The target is a DUF2442 domain-containing protein from Flavobacteriaceae.

Target sequence: MNTVVDSNIKINKVFFRDEKVFFDLEDGREIGAPLKWYPKLLNASEKERLNFSISPSGYGVHWKELDEDLSAYGMLHYNQELNTQSR

Starting minibinder sequence: SKELIKKLIKIIEKYIKQPKPLVFELVDDVYFVLKEAEKEEEKKGGLSEVFLEIAKIYKDFLEEIGLHIHSSPKKIKEIFRKFAEKLKKLLASQ

Predicted structure:
Amino acid sequence: MNTVVDSNIKINKVFFRDEKVFFDLEDGREIGAPLKWYPKLLNASEKERLNFSISPSGYGVHWKELDEDLSAYGMLHYNQELNTQSR
Amino acid sequence: SKELIKKLIKIIEKYIKQPKPLVFELVDDVYFVLKEAEKEEEKKGGLSEVFLEIAKIYKDFLEEIGLHIHSSPKKIKEIFRKFAEKLKKLLASQ
Repeated sequence: MNTVVDSNIKINKVFFRDEKVFFDLEDGREIGAPLKWYPKLLNASEKERLNFSISPSGYGVHWKELDEDLSAYGMLHYNQELNTQSR
Repeated sequence: SKELIKKLIKIIEKYIKQPKPLVFELVDDVYFVLKEAEKEEEKKGGLSEVFLEIAKIYKDFLEEIGLHIHSSPKKIKEIFRKFAEKLKKLLASQ
């Protein structure tokens, strides 16, 4: 069990399959979302998609070259209006 | 515990001043400070009530900011300020 400081949803692994992006979480869940939710990832090459870093806290994933950030909370609670407002 | 709260507020205010809202950087900086403080509290026999309140404020921030990763910089900084304000309120009660 994580400590009181660790996120309830901590990302351990990121991978791509079947036009989706997936996170393996510390609590044993595998969660996925359609790439079409994330146009920068959808339109990226395989090399660009794989060039990511997972934050040390496991809170999120950063694609520096794509200027894209995803959080596990945001994937689980996807709201199209919130995710299409910012550039 | 007062020194911990002051340190966290200083970190958050640093990120509020940045032109770009650096969410993951703020989260990670706070995370490392809290993990170190947690270790020190455990060595002293367990987590104080103040530390647990700090952890709750942090977790509430993580939940709110996670939904707004793609929101405007103005909205993201508003959430940063809310995080700092909750810590300032806690500090004042100590």

All structures and outcomes described here are model predictions, and none comes from an experiment.

The first variant makes the substitution S72V in the starting design, which serves as the reference, and predicted binding is unchanged. Binder S72 lies in the loop after helix 3 and only grazes target S86, while valine finds no lasting partner. Elsewhere, binder F24 picks up a contact with target H62. Position 72 seems too peripheral for this swap to matter, and serine stays.

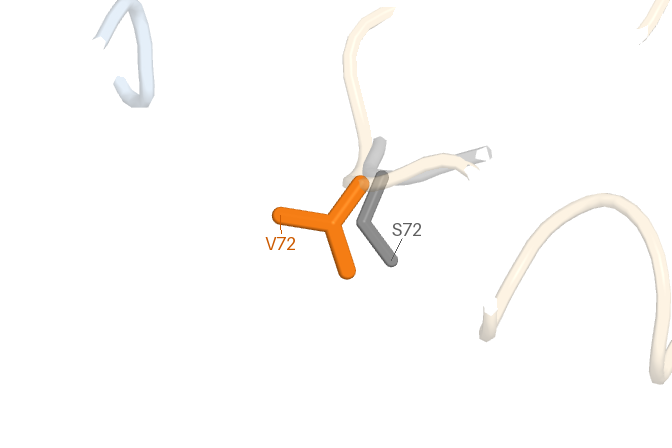
S72V, with the old side chain gray and the new one orange; target residues, blue in close-ups, are too distant to be drawn here. Throughout, dashed lines are the polar contacts of just the one model drawn; only those that persist from model to model count as bonds in the text.

With F24L in helix 2, computed binding goes up. Phenylalanine rests against target Y59, G60, V61 and D69, a patch formed mostly by strands. Leucine keeps these partners and adds target H62, although phenylalanine reaches H62 in the S72V variant without benefit. A smaller, branched hydrophobic side chain may simply fit this surface better than a flat ring. The variant becomes the reference.

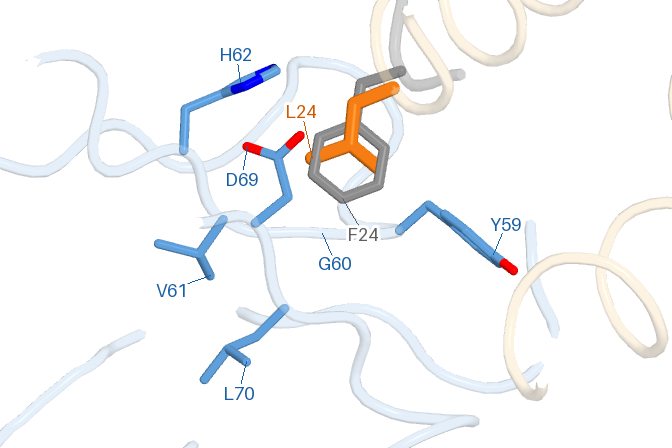
F24L beside target Y59, G60, V61, H62, D69 and L70.

K59R, in helix 3, leaves predicted binding about the same. The lysine donates a hydrogen bond to the backbone of target V4, whereas arginine only brushes target V4 and S7. The positive charge is preserved, and the lost bond appears to be worth little. The binder keeps K59.

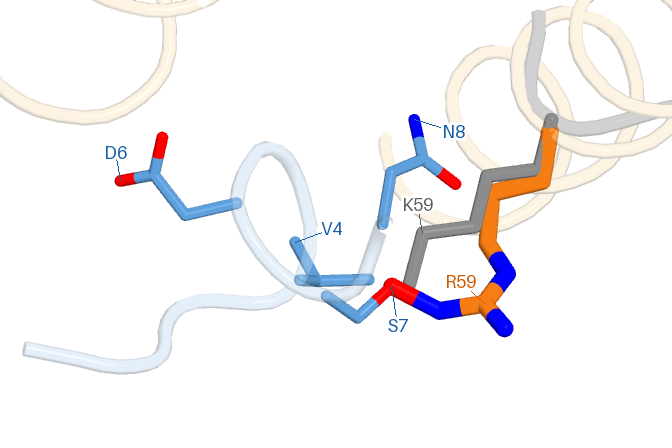
K59R near target V4, D6, S7 and N8.

The next variant pairs Y58V with L67M, both in helix 3, and predicted binding is improved. Binder Y58 makes only glancing contact with target V5, and valine has no stable partner in this model. Binder L67 lies against target Y73 and H77, and the more flexible methionine retains H77.

Helix 2 adjusts too: binder F32 gains target S57, while binder Y31 stops packing against target D6 and binder K35 loses its hydrogen bond to target T3. In helix 3, F51 eases away from target V5. These contacts do not explain the gain, and neither substitution can be credited alone. Both enter the reference.

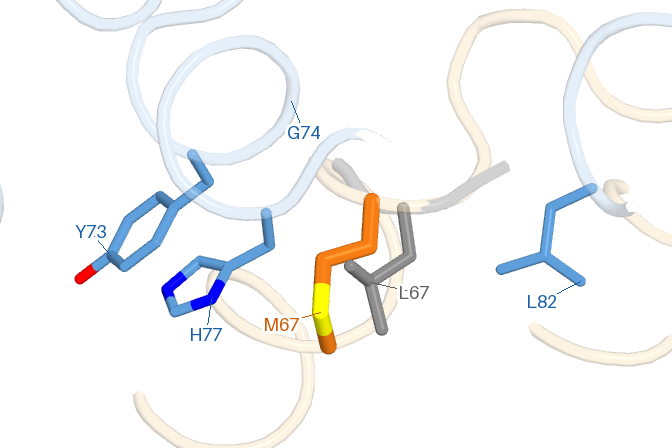
L67M with target Y73, G74, H77 and L82.

When L24R and D28T are made together in helix 2, computed binding goes down sharply. In the reference, L24 covers the patch around target V61, and D28 sits against target P56 while hydrogen bonding to the backbone and side chain of target S57. The variant cannot be placed reliably on the target, so its contacts are unknown. Arginine would bring a charge into a closely packed site, and threonine lacks the aspartate's carboxylate. Either could be responsible, and neither is kept.

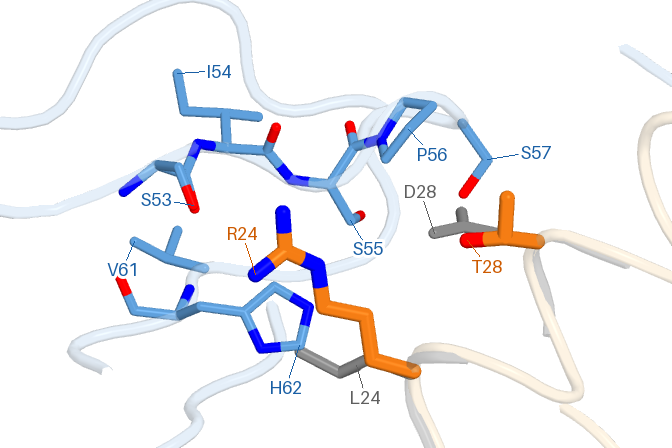
L24R and D28T laid onto the reference pose, near target S55, P56, S57, V61 and H62.

Predicted binding holds steady with H70K, in the loop after helix 3. The histidine touches target Y38 and N83 and hydrogen bonds to target E68 and the backbone of D69. Lysine keeps N83 and forms a salt bridge with E68, while neighbouring binder I69 gains target S71. The new charge pair may roughly offset what is lost with the ring. The reference retains H70.

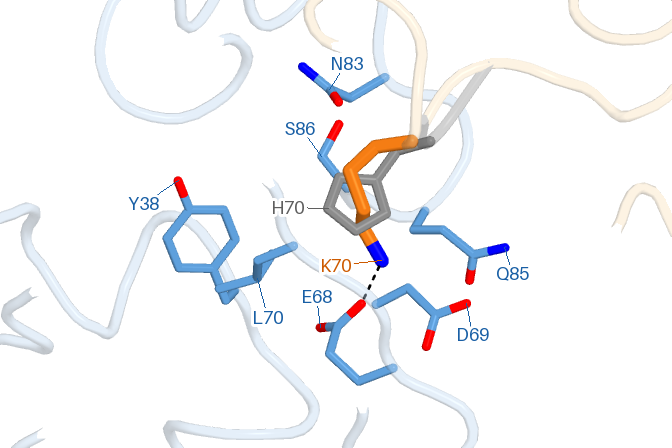
H70K among target Y38, E68, D69, L70 and N83.

Combining K20N, in the loop before helix 2, with L62I in helix 3 reduces predicted binding. Binder K20 forms a salt bridge with target D67, which the shorter, neutral asparagine cannot replace. Isoleucine at 62 preserves both the packing and the backbone hydrogen bond to target Y59, and binder L52 gains target V4. The missing salt bridge is the most visible explanation, though a cost from placing a beta-branched residue in the helix cannot be excluded. The pair is dropped.

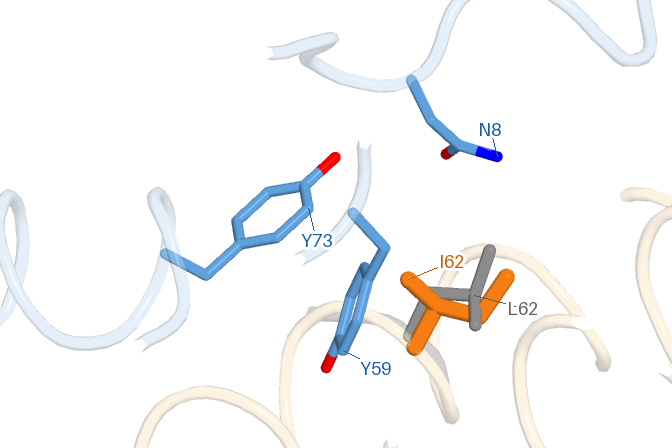
L62I next to target N8, Y59 and Y73.

K35V in helix 2 makes no appreciable difference to computed binding. Lysine lies along target V5 and D6 and forms a salt bridge with D6, while valine holds neither. Binder E38 also shifts its hydrogen bond from the side chain of target T3 to its backbone and loses target V5. This salt bridge seems dispensable, perhaps because water competes well for the charges. The reference stays as it is.

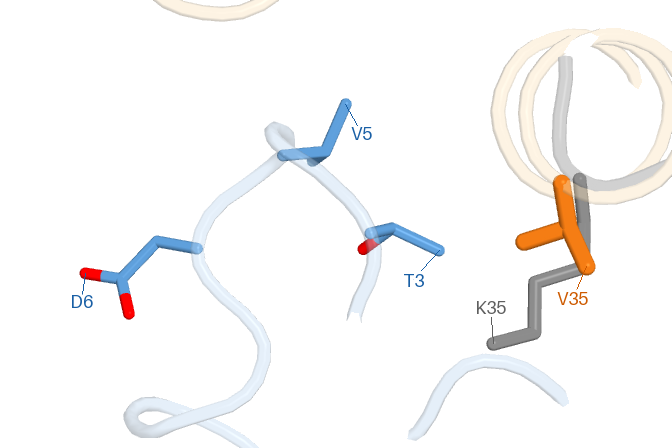
K35V alongside target T3, V5 and D6.

For L24Y in helix 2 together with G66Y in helix 3, predicted binding is greatly reduced. Of the leucine's partners, tyrosine at 24 keeps only target H62. Binder G66 makes backbone hydrogen bonds to target Y59, S71 and the backbone of G74, and tyrosine trades these for packing against target Y59, G60 and S71. Binder V27 also loses target Y59, and D28 loses its hydrogen bonds to target S57.

Glycine lets a helix approach its partner very closely, so a ring at 66 may wedge the surfaces apart. The extra bulk at 24 could do the same, and both substitutions are discarded.

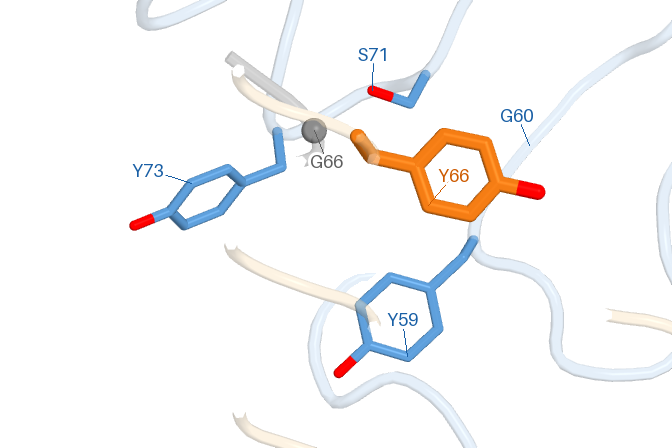
G66Y with target Y59, G60, S71 and Y73.

Computed binding goes down with F32Y in helix 2 and S71T in the loop after helix 3. Binder F32 leans on target P56 and S57. Tyrosine keeps P56 and hydrogen bonds to its backbone, but gives up S57. Binder S71 skims target L82, and threonine is similarly loose against target L82 and Q85. Contacts from binder E38 to target V5 and from binder I69 to target L70 also disappear. The new hydrogen bond may not repay the cost of taking a hydroxyl out of water, but the effects of the substitutions cannot be separated. Neither is carried forward.

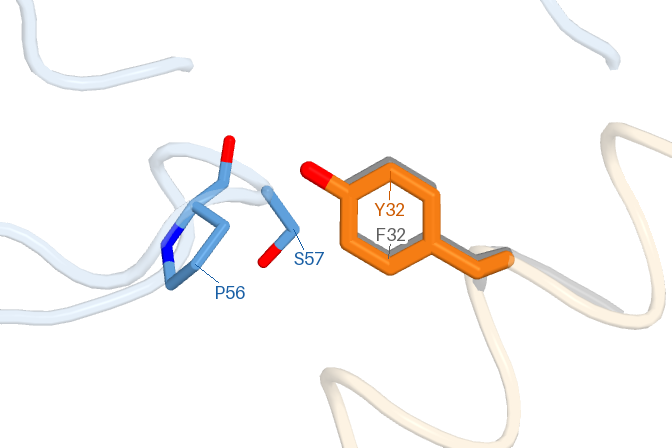
F32Y beside target P56 and S57.

A variant carrying V27K and D28L, adjacent in helix 2, shows a large fall in predicted binding. In the reference, V27 gives target Y59 a hydrophobic neighbour and D28 hydrogen bonds to target S57. No dependable bound arrangement emerges for the variant. Leucine resembles aspartate in shape but its side chain cannot accept hydrogen bonds, and lysine adds length and charge beside the tyrosine ring, so both plausibly contribute. V27 and D28 remain.

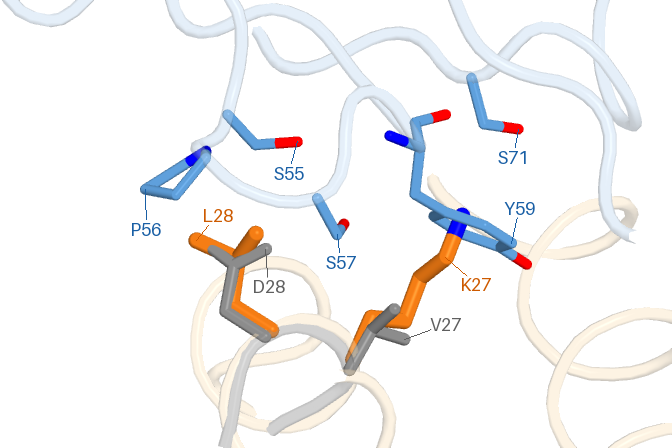
V27K and D28L overlaid on the reference pose, with target S55, P56, S57, Y59 and S71.

With H70L, predicted binding is unchanged. Leucine gives up the histidine's hydrogen bonds to target E68 and D69, but keeps target Y38 and N83 and adds target L70. The salt bridge from binder K35 to target D6 is lost as well. Histidine, lysine and leucine fare alike at this loop position, suggesting that its mixed surroundings accept either polar bonding or hydrophobic packing. The substitution is not adopted.

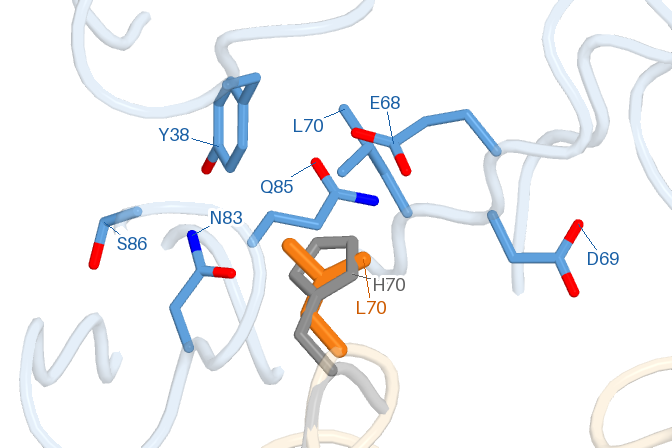
H70L among target Y38, E68, D69, L70 and N83.

D28F in helix 2 plus E63R in helix 3 sends computed binding far down. The first puts a large nonpolar ring where the carboxylate bonds to target S57, and the second reverses the charge of a residue lying against target Y73. The variant's placement is too uncertain to read new contacts. Loss of the S57 bonds is a likely cause, consistent with the earlier variants that replace D28, though E63R may add to it. Both are set aside.

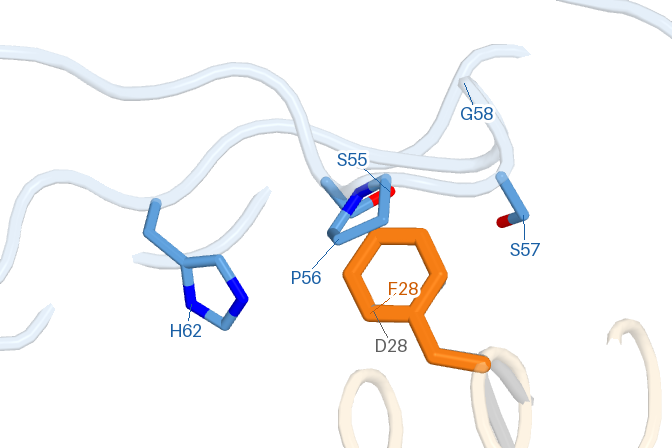
D28F superimposed on the reference pose, near target S55, P56, S57, G58 and H62.

Predicted binding is strongly reduced by L24F combined with I69S. The restored phenylalanine touches the same target residues as leucine. In the loop after helix 3, binder I69 nestles against target D69 and L70, whereas the small, polar serine only grazes target N83. Binder G66 loses its backbone hydrogen bond to target S71, and binder A55 gains target V4. The earlier F24L result implies that the reversal costs something, and the size of this drop suggests that the isoleucine's packing matters too. The reference keeps L24 and I69.

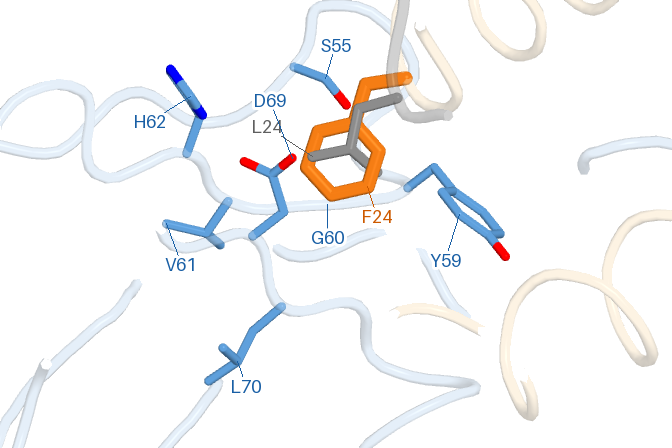
L24F against target Y59, G60, V61, H62 and D69.

L34V in helix 2 and F51M in helix 3 together improve predicted binding. Both positions face the target's N-terminal segment. Binder L34 contacts target V5, and valine contacts V4 instead. Binder F51 has only a marginal contact with V5, and methionine has no persistent one with the target.

Around them, binder Y31 gains target V4 and N8, and binder E38 gains packing against V4. Polar links are lost, from binder Y31 and K35 to target D6 and from E38 to the side chain of target T3. The slimmer side chains may let V4 settle against helix 2, although their separate shares are unknown. This variant becomes the reference.

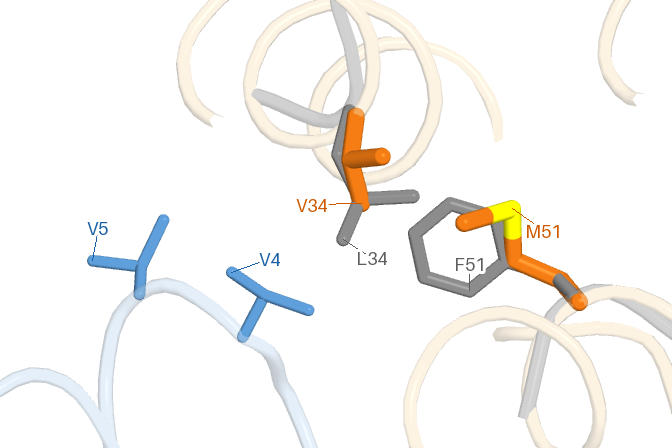
L34V and F51M with target V4 and V5.

The single substitution F32H lowers computed binding by a wide margin. Phenylalanine covers target P56 and S57, while histidine maintains no contact with the target. Binder Y31 also loses target V4, and a new hydrogen bond from binder H70 to target N83 does not compensate. Aromatic rings pack well against proline, and the smaller, more polar imidazole seems a poor replacement here. A preference for a nonpolar ring would also fit the variant containing F32Y. F32 is retained.

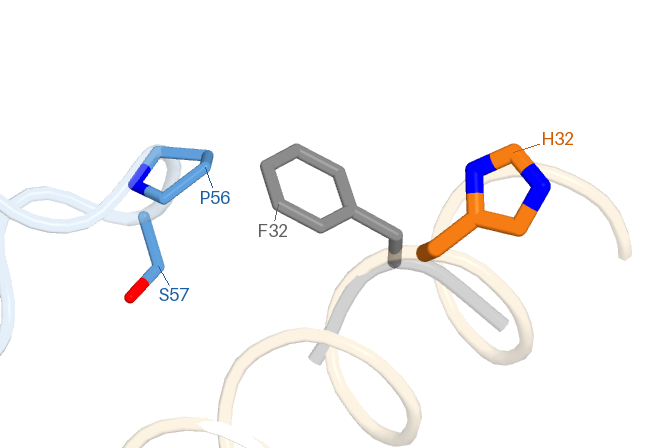
F32H beside target P56 and S57.

With E38Y in helix 2 and A55F in helix 3, predicted binding is reduced. The glutamate lies against target T3 and V4 and hydrogen bonds to the V4 backbone. Tyrosine instead touches target M1 and bonds to its backbone. Binder A55 is just within reach of target N2 and V4, and phenylalanine still only brushes V4. Binder Y31 and V58 both lose target V4, and Y31 also loses target N8. One or both rings may push the N-terminal segment out of place, and the pair is not kept.

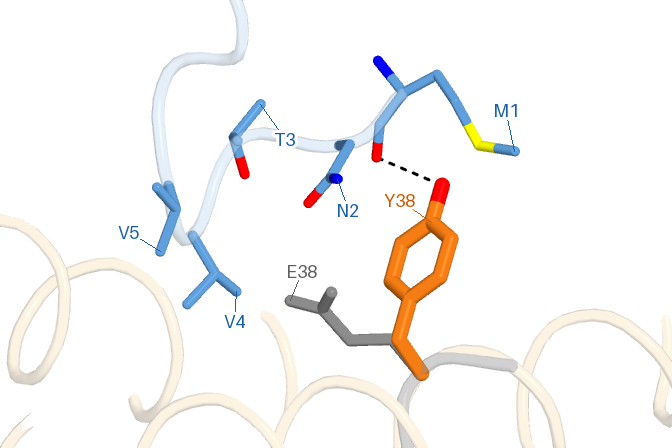
E38Y along target M1, N2, T3, V4 and V5.

Computed binding drops steeply when D28F is paired with K35A in helix 2. Phenylalanine removes the group that bonds to target S57, and alanine trims a side chain resting on target V5. The modelled complex is too uncertain to show what replaces these contacts. Since K35V is tolerated in an earlier reference, D28F is the more likely cause. Neither substitution is taken up.

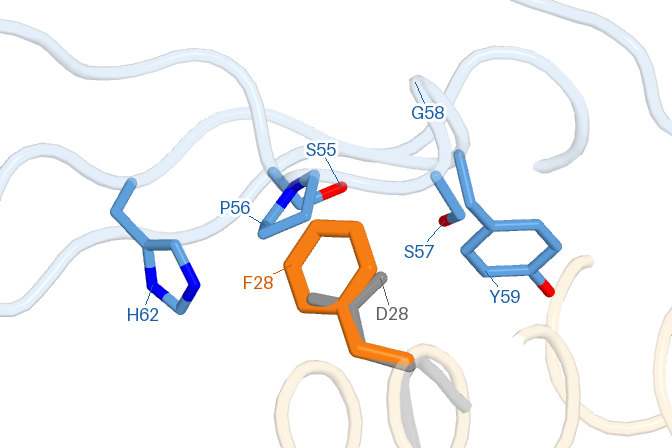
D28F laid onto the reference pose, with target S55, P56, S57, G58, Y59 and H62.

D28K on its own greatly reduces predicted binding. The aspartate fits against target P56 and accepts hydrogen bonds from the backbone and side chain of target S57. Lysine is longer, positive and a hydrogen bond donor, and with it the binder has no reliable position on the target. This variant isolates position 28. Together with the variants carrying threonine, leucine or phenylalanine there, it suggests that the target loop needs a short hydrogen bond acceptor such as this carboxylate. D28 stays.

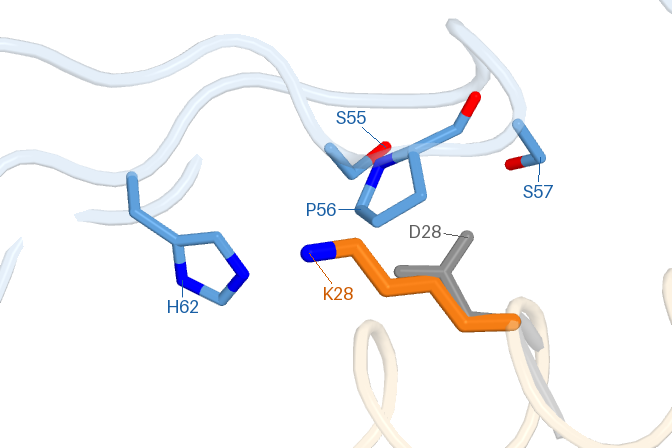
D28K overlaid on the reference pose, near target S55, P56, S57 and H62.

The best design overall carries F24L, L34V, F51M, Y58V and L67M. Its predicted binding is much improved over the starting design, and its interface is modelled with confidence.

Final sequence: SKELIKKLIKIIEKYIKQPKPLVLELVDDVYFVVKEAEKEEEKKGGLSEVMLEIAKIVKDFLEEIGMHIHSSPKKIKEIFRKFAEKLKKLLASQ

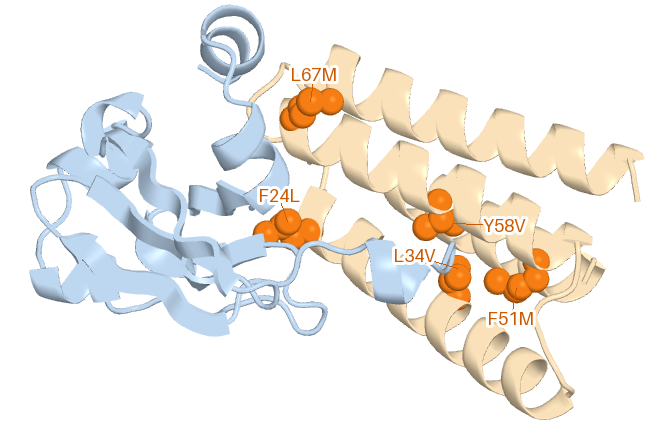
The whole final complex, with the target pale blue, the binder pale orange and the side chains that differ from the start as orange spheres.

The predictions favor a binder whose helix 2 holds the target loop at P56 and S57 and the strand that follows. The clearest preferences, each supported by a single substitution, are aspartate at 28 to hydrogen bond with target S57, phenylalanine at 32 to cover target P56, and leucine at 24 to fit the surface from target Y59 to H62. Paired substitutions give less direct support for glycine at 66, where the binder backbone meets the target, a hydrophobic isoleucine at 69, and lysine at 20 opposite target D67.

Near target V4 and V5, the predictions favor modest hydrophobic side chains, with valine at binder 34 and 58 and methionine at 51, while binder Y31 and E38 supply much of the contact. Methionine at 67 is well accommodated against target H77. Binder positions 35, 59, 70 and 72 tolerate the substitutions tried. The changes to avoid are replacing D28, making the ring at 32 more polar and, more tentatively, adding bulk or charge at 24, shrinking I69 to a polar residue, or placing large rings at 66 or beside the target's N-terminus.